Side-chain replacements in a nanobody against a DUF2199 protein

The target was a DUF2199 domain-containing protein from Bacteroidota, possibly a single domain of it: MPLCFGNEYPAYYYAVPPDEREQRIEYGGSWCYVDEEHFFHRGRLTIPIIDYHEDLVFNVWTTISEDNFCLRMDLWEDPNRINQEPYFGWMQTDVPTYGKTISLKTIAIEQELGLIPEIKMIEENHPLTLDQENGITFEKATAIVNEIMKIQHGKS

The starting nanobody, numbered sequentially along its chain, was: QVQLQESGGGLVQAGGSLRLSCAASGSRVRVSYIGWYRQAPGKEREFVAAISWIGRTDYADSVKGRFTISRDNAKNTVYLQMNSLKPEDTAVYYCAVIRRRDFEVLYWGQGTQVTVSS

Predicted complex (target, then binder):
């Protein structure tokens, strides 16, 4: 059963007209900025599965301030980056089955070199926040995965 | 507030080389598109070259193949290597912070004189 899903770009990427993207966007796989003004980075949103040995994972995009973006780039190959305070951001991915998740509040927590940050939801009373905080059963995880696969299969 | 400090100008014989430097400091310079303009006596300022934070370059046609722009992000410094210099390259060279989408200059340096003698 696939337990990892993700999007290639932040939502803001698609707001830029396609014929303007080359001029206005710089992209590095796990980071992106637009007009030297709007900054984004990719993170790993983990939902614990209480009664299983693996977790449900979404690779998501969140905003990041210019200052924190530059700090992350300065520390890109520094193993001490794991000691940084978390980076605030706004969600830039609609997480499947969780309704509207764009613009929800997040923090990004640096990980070991070679890993993208872990994303923690801090938006109160949202189903995604509650599931991440409390974990989900394997039965619920299976239901979520089946729903995502129906959506993807219906589009193929 | 952004400060741009140019250096490396001077007098050189035709066919020679010079390397200009621009040290940038202040807020919001790290991801800036930085480059060079020049102004010869009695002429308007003209674009020479620019480089993005990730290393994407643009050059004026008149300098392609002779000038190379590079960037050291750790030092926040941009370099212009000028080879095969000609008397028509004589100008004041200005470092500039440029908005890449439309090439509007947001900040100018003070300029450094380059003089190429025949």
């Amino acid at each position: 059963m696939p337990l990892c899903f993700g999007n290639e770009y932040p939502a803001y990427y698609y707001a830029v007209p396609p014929d303007e993207r080359e001029q206005r966007i710089e992209y590095g796989g796990s980071w992106c900025y637009v007009d030297e003004e709007h900054f984004f980075h990719r993170g790993r949103l983990t939902i614990p599965i209480i009664d299983y040995h693996e977790d449900l994972v979404f690779n998501v995009w969140t905003t990041i301030s210019e200052d924190n973006f530059c700090l992350r780039m300065d520390l890109w190959e520094d193993p001490n980056r794991i000691n940084q305070e978390p980076y605030f951001g706004w969600m830039q991915t609609d997480v499947p089955t969780y309704g509207k998740t764009i613009s929800l509040k997040t923090i990004a927590i640096e990980q070991e070199l070679g890993l993208i940050p872990e994303i923690k939801m801090i938006e109160e009373n949202h189903p995604l926040t509650l599931d991440q905080e409390n974990g989900i059963t394997f039965e619920k995880a299976t239901a979520i995965v089946n729903e995502i696969m129906k959506i993807q299969h219906g589009k193929s | 507030q952004v400060q741009l400090q140019e250096s490396g100008g001077g007098l050189v014989q035709a066919g020679g080389s010079l390397r200009l430097s621009c040290a940038a400091s202040g807020s919001r310079v790290r991801v800036s598109y930085i480059g060079w303009y020049r102004q010869a006596p009695g002429k308007e300022r003209e674009f020479v070259a620019a480089i993005s934070w990730i290393g994407r370059t643009d050059y004026a046609d008149s300098v392609k193949g002779r000038f190379t722009i590079s960037r050291d992000n750790a030092k926040n410094t941009v370099y212009l290597q000028m080879n095969s210099l000609k008397p028509e390259d004589t100008a004041v060279y200005y470092c500039a912070v440029i908005r890449r989408r439309d090439f509007e200059v947001l900040y100018w340096g003070q300029g450094t004189q380059v003089t190429v003698s025949s």

All structures and binding effects described here were inferred by computation, not observed in experiments.

We began with R to Y at position 28, in the binder's CDR1. The target was predicted to associate less readily with this mutant than with the starting design, which remained the best design so far. R28 had lain against E66, on a target helix, and formed a salt bridge with it. Tyrosine put a rigid, neutral ring there, which may have suited the site poorly, but the complex could not be modelled reliably enough to show its contacts.

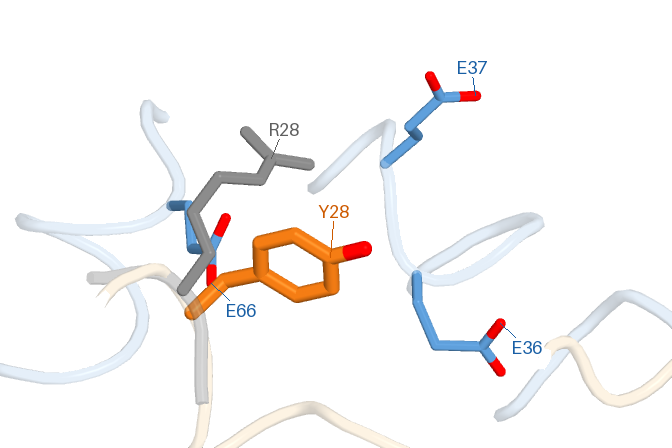
R to Y at position 28, laid onto the earlier pose near target E36, E37 and E66, with the old side chain gray, the new one orange and target residues blue. Each close-up shows one of several predicted models, with close polar atoms joined by dashes; only those that persist from model to model count as bonds in the text.

The next mutant combined I to V at position 54 with R to E at position 56, both in CDR2. The computed call was that binding went down. I54 had rested on the target's E26 and W31, while R56 had a salt bridge to target E22 and a hydrogen bond to its backbone. No dependable pose emerged. Placing a negative charge beside an acidic patch was a plausible cause, although the two replacements were not separated.

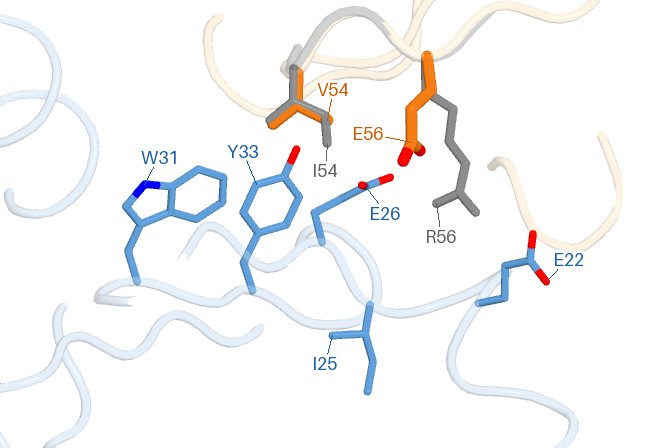
I to V at position 54 and R to E at position 56, laid onto the earlier pose near target E22, E26 and W31.

Then came R to S at position 28, and its predicted binding was weaker than that of the best design so far. Serine is short and uncharged, so it could not keep the salt bridge to target E66. The binder's placement was uncertain, however, and the contacts could not tell us whether that loss was the reason.

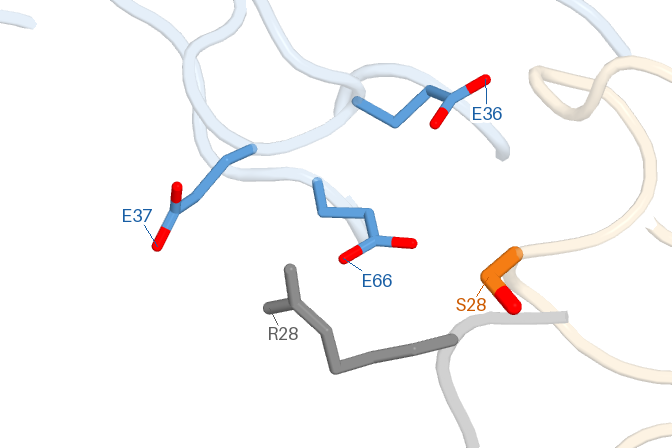
R to S at position 28, with target E36, E37 and E66.

We then had W to V at position 53 with R to Y at position 101. Taken together, they appeared to disfavor binding in the model, and gave no trustworthy pose. The binder's W53, in CDR2, had covered a hydrophobic patch of target W31, Y33, F69 and M73. R101, in CDR3, had formed a salt bridge with target D35, though it also lay near the positively charged R24. Reduced hydrophobic coverage or the missing charge pair could each have mattered.

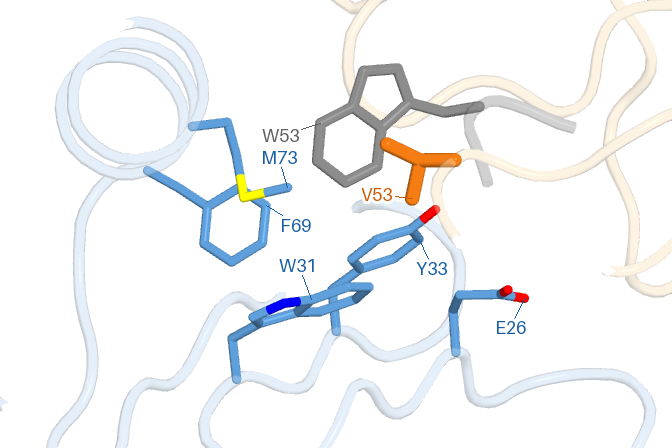
W to V at position 53, with target W31, Y33, F69 and M73.

Another mutant paired R to Y at position 28 with R to S at position 101. Its predicted affinity trailed that of the best design so far. The arginines that had paired with target E66 and D35 were both gone, and the new contacts could not be established. Since the tyrosine had already fared poorly alone, we learned little about position 101.

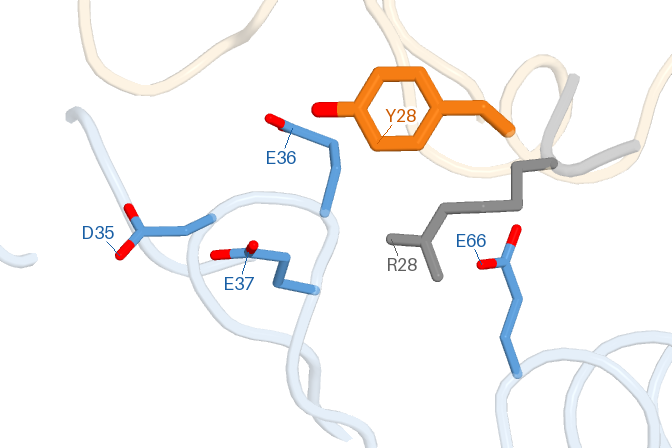
R to Y at position 28, laid onto the earlier pose near target D35, E36, E37 and E66.

With V to T at position 31 and W to V at position 53, interaction with the target was expected to be disfavored. The binder's V31, in CDR1, had nestled against target F39, E66 and F69. Threonine has much the same shape, but brings a hydroxyl into those partly aromatic surroundings, while valine at 53 offers far less surface than tryptophan. Either might have hurt, and no convincing pose was found. The starting design still stood.

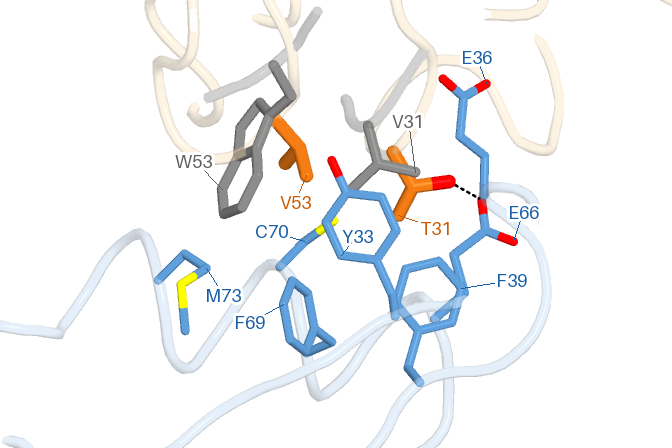
V to T at position 31 and W to V at position 53, with target Y33, F39, E66, F69 and M73.

Next was W to M at position 53. The target was predicted to associate far more readily with this mutant, which became the best design so far. Methionine kept the packing against target Y33 and F69 and gave up tryptophan's contacts with W31 and M73. A shrinking footprint does not by itself explain such a gain. One reading is that a flexible, sulfur-containing chain could settle against the aromatic rings more comfortably than a broad, rigid indole.

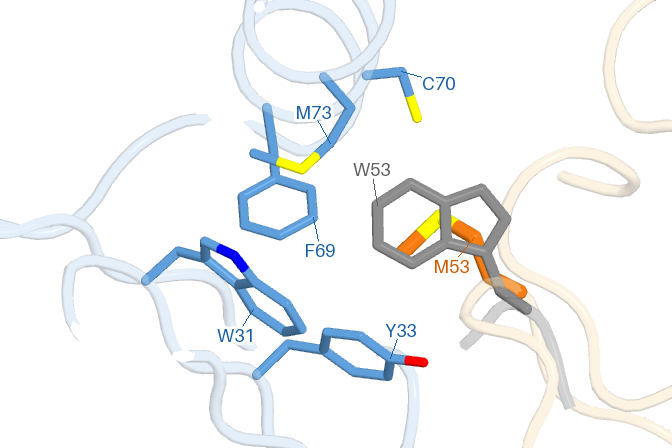
W to M at position 53, with target W31, Y33, F69 and M73.

On that background came S to R at position 52 and R to N at position 56. Here the call was that predicted binding fell. The binder's S52 had only grazed target E26 and Y33, and the new arginine formed a salt bridge with E26. But in the best design so far R56 already paired with E26, besides hydrogen bonding to the backbone of target E22, and N56 made no lasting contact. Moving the positive charge to position 52 apparently did not make up for what R56 had supplied.

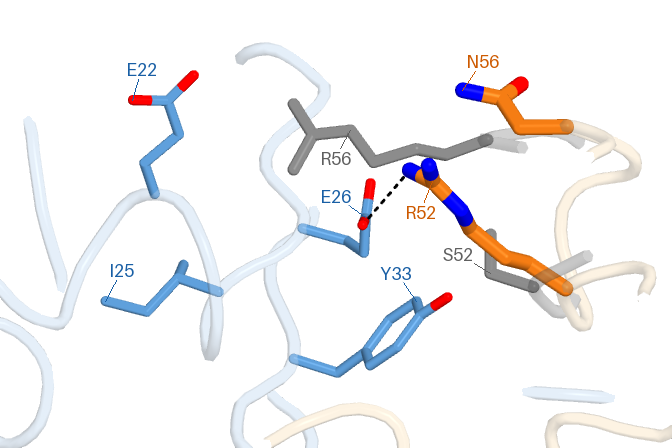
S to R at position 52 and R to N at position 56, with target E22, E26 and Y33.

The following mutant carried M to R at position 53 and I to P at position 54, and its modelled binding was weaker than that of the best design so far. R53 left the target's Y33 and F69 to lie against M73 and form a salt bridge with D74. P54 retained the contacts with target E26 and W31. Elsewhere, binder V31 gained packing on F69, and S52 a hydrogen bond to E26. Those additions may have been worth less than methionine's fit against the aromatic rings, or proline may have constrained the loop unhelpfully.

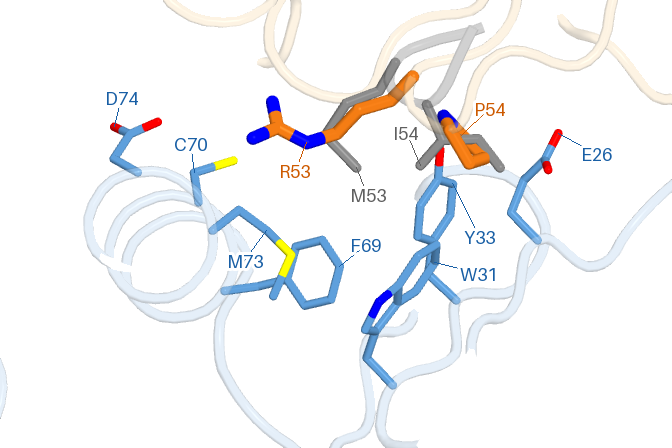
M to R at position 53 and I to P at position 54, with target E26, W31, Y33, F69, M73 and D74.

We then came to M to V at position 53. Taken on its own, it appeared to disfavor binding strongly, and the prediction offered no reliable pose. Valine is hydrophobic too, but it is short and branches close to the backbone, so it probably could not reach target Y33 and F69 as methionine had. This position seemed to need reach as well as nonpolar character.

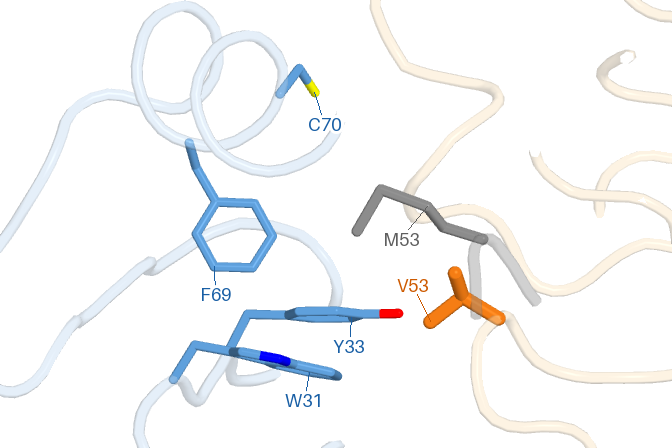
M to V at position 53, with target W31, Y33, F69 and C70.

The next pair was R to Y at position 30 and R to M at position 56. The predicted affinity fell far short of that of the best design so far. R30, in CDR1, had lain on target C70 and formed a salt bridge with D74, while R56 had engaged E22 and E26. Neither new side chain was charged, so two separate electrostatic anchors were presumably lost at once. The binder could not be placed with any certainty, and we could not divide the blame.

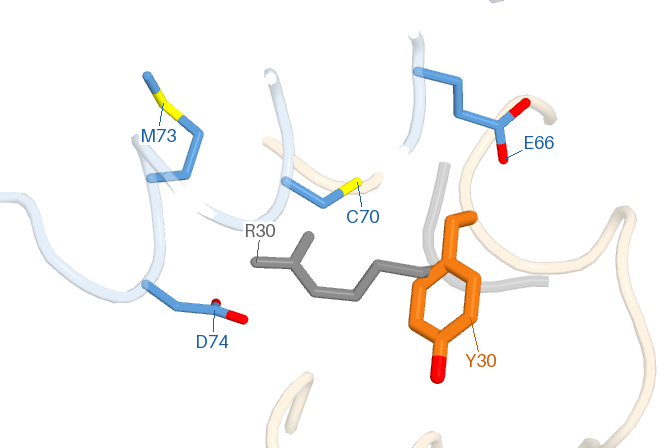
R to Y at position 30, laid onto the earlier pose near target C70, M73 and D74.

With I to V at position 54 and F to L at position 103, interaction with the target was expected to be favored, and this mutant became the best design so far. V54 kept the contacts with target E26 and W31 and also touched Y33. In CDR3, F103 had merely brushed target Q23, whereas L103 packed against it. Binder R100 gained packing and a salt bridge with target E36, and the backbone of R101 gained a hydrogen bond to Q23. The smaller side chains may have let the loops seat more closely, though neither replacement could claim the credit alone.

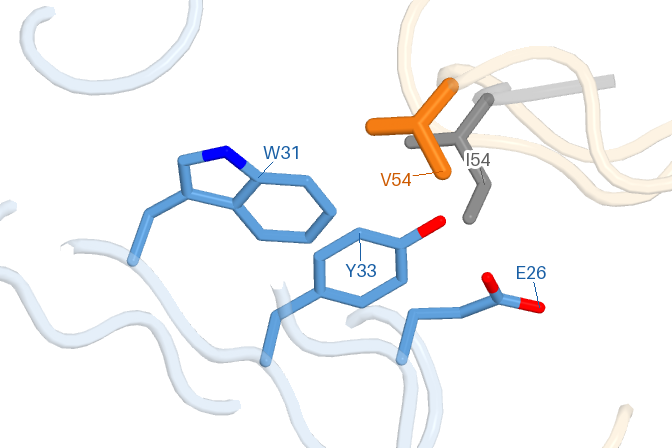
I to V at position 54, with target E26, W31 and Y33.

From there we tried R to Y at position 30 with L to Q at position 103. The target was predicted to associate far less readily with this mutant, whose pose was unresolved. The salt bridge to target D74 was again ruled out, and a polar amide replaced the leucine lying on Q23. Both mutants containing Y30 had fared very poorly, which suggested a role for the arginine, but each had carried a second replacement.

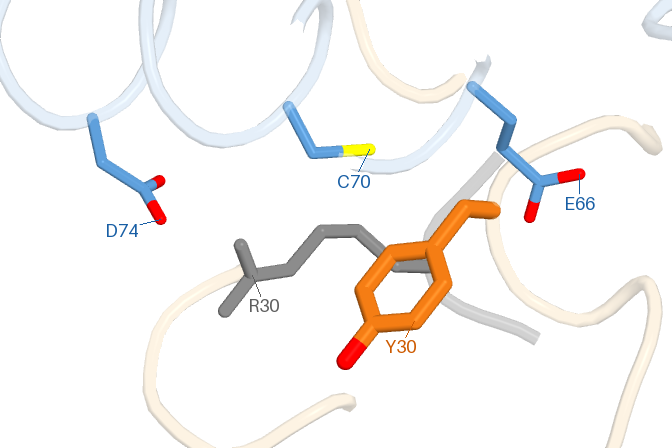
R to Y at position 30, laid onto the earlier pose near target E66, C70 and D74.

We then returned to R to S at position 28. The computed call was that binding went up, giving a new best design so far. R28 had been packing and pairing with target E66 and hydrogen bonding to the backbone of E36. S28 simply made a hydrogen bond to E66. This same replacement had been unfavorable in the starting design, and the contacts did not explain the reversal. Perhaps, with CDR2 and CDR3 altered, a compact donor could hold E66 without the cost of immobilizing a long arginine.

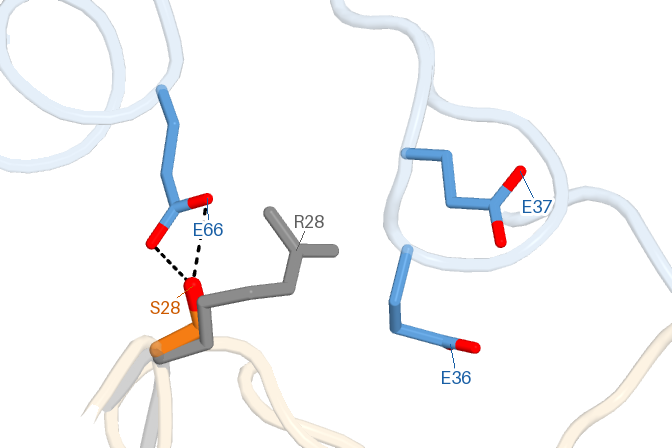
R to S at position 28, with target E36, E37 and E66.

Next came R to P at position 100, in CDR3, and its predicted binding was far weaker than that of the best design so far. R100 had formed salt bridges with target E26 and E36, packed on D35 and E36, and hydrogen bonded to Q23 through both side chain and backbone. Proline kept only a backbone hydrogen bond to Q23 and the packing on E36. Binder S52 also lost its contact with E26, R56 its bond to the E22 backbone, and R101 traded packing on D35 for packing on the like-charged R24. The arginine appeared to support much of the surrounding interface.

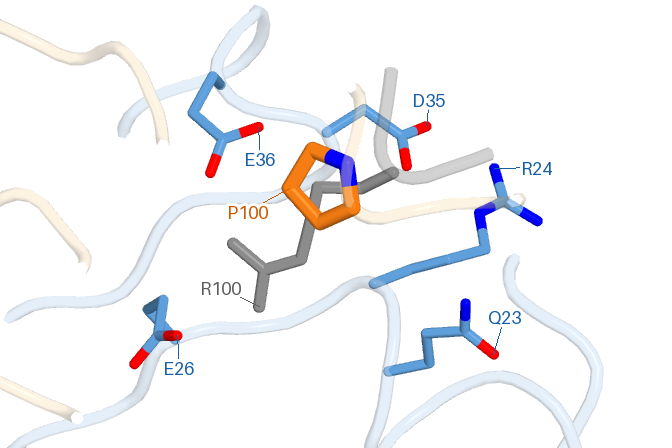
R to P at position 100, with target Q23, R24, E26, D35 and E36.

Another mutant had L to I at position 103. By itself, this appeared to disfavor binding in the model. Isoleucine still lay against target Q23, but over in CDR2 the binder's S52 lost its packing on E26. The two isomers differ in where they branch, so a small change of shape may have shifted how the binder sat, although the local contacts offered no explanation.

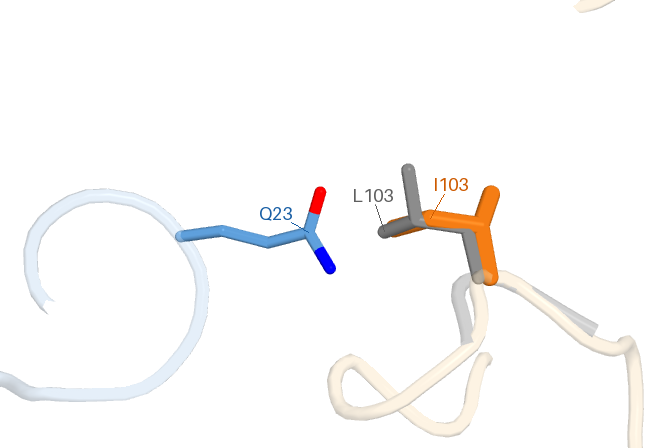
L to I at position 103, with target Q23.

We also tried V to E at position 54. The affinity it was predicted to confer trailed that of the best design so far by a wide margin. V54 had rested on target E26 and W31. No credible pose was obtained, but a carboxylate there would probably be repelled by E26 and be costly to bury against the tryptophan.

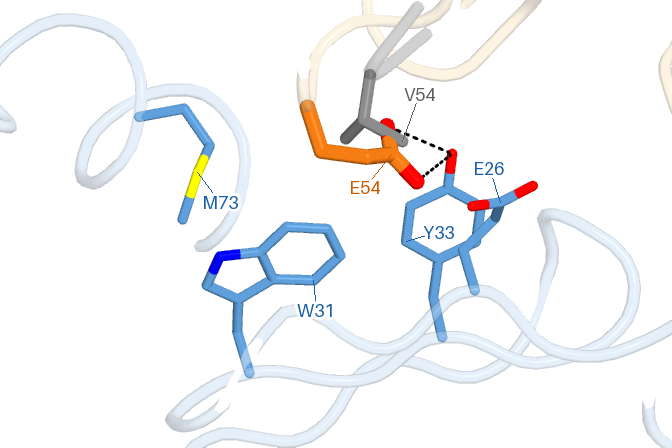
V to E at position 54, with target E26, W31 and Y33.

The best design overall therefore carried R to S at position 28, W to M at position 53, I to V at position 54 and F to L at position 103. It was predicted to bind far better than the starting design, with a confidently modelled interface.

Its sequence was: QVQLQESGGGLVQAGGSLRLSCAASGSSVRVSYIGWYRQAPGKEREFVAAISMVGRTDYADSVKGRFTISRDNAKNTVYLQMNSLKPEDTAVYYCAVIRRRDLEVLYWGQGTQVTVSS

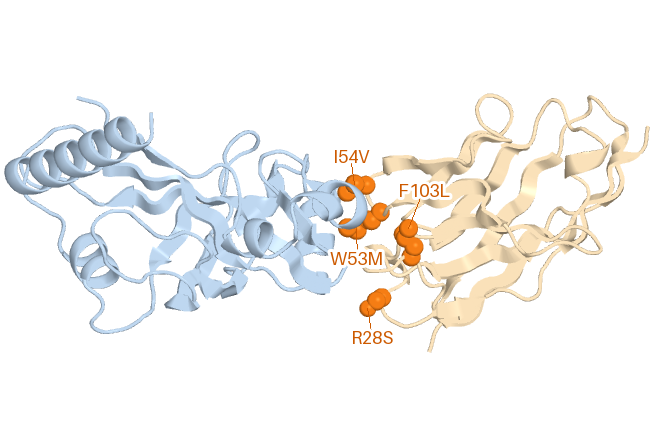
The whole final complex, with the target pale blue, the binder pale orange and side chains that differ from the start as orange spheres.

So what did this target want? The predictions favored positive charge facing its acidic residues. Binder R100, reaching target E26 and E36 and bonding to Q23, had the clearest support. R30 at target D74, R56 at E22 and E26, and R101 at D35 and E37 also looked worth keeping, although they were only ever replaced alongside other residues. At position 28, a small serine bonding to target E66 was preferred, but only once the other loops had changed.

Among those charges, the predictions favored nonpolar side chains of the appropriate shape: a long, flexible methionine at 53 against target Y33 and F69, and leucine at 103 against Q23. The best design also had valine at 54 against E26 and W31, and kept V31 against F39 and E66 and a small S52 beside E26. The predictions argued against an acid near target E26, a short branched residue or a return to tryptophan at 53, isoleucine at 103 and proline at 100, and against assuming that a new salt bridge or a larger footprint would make a better design.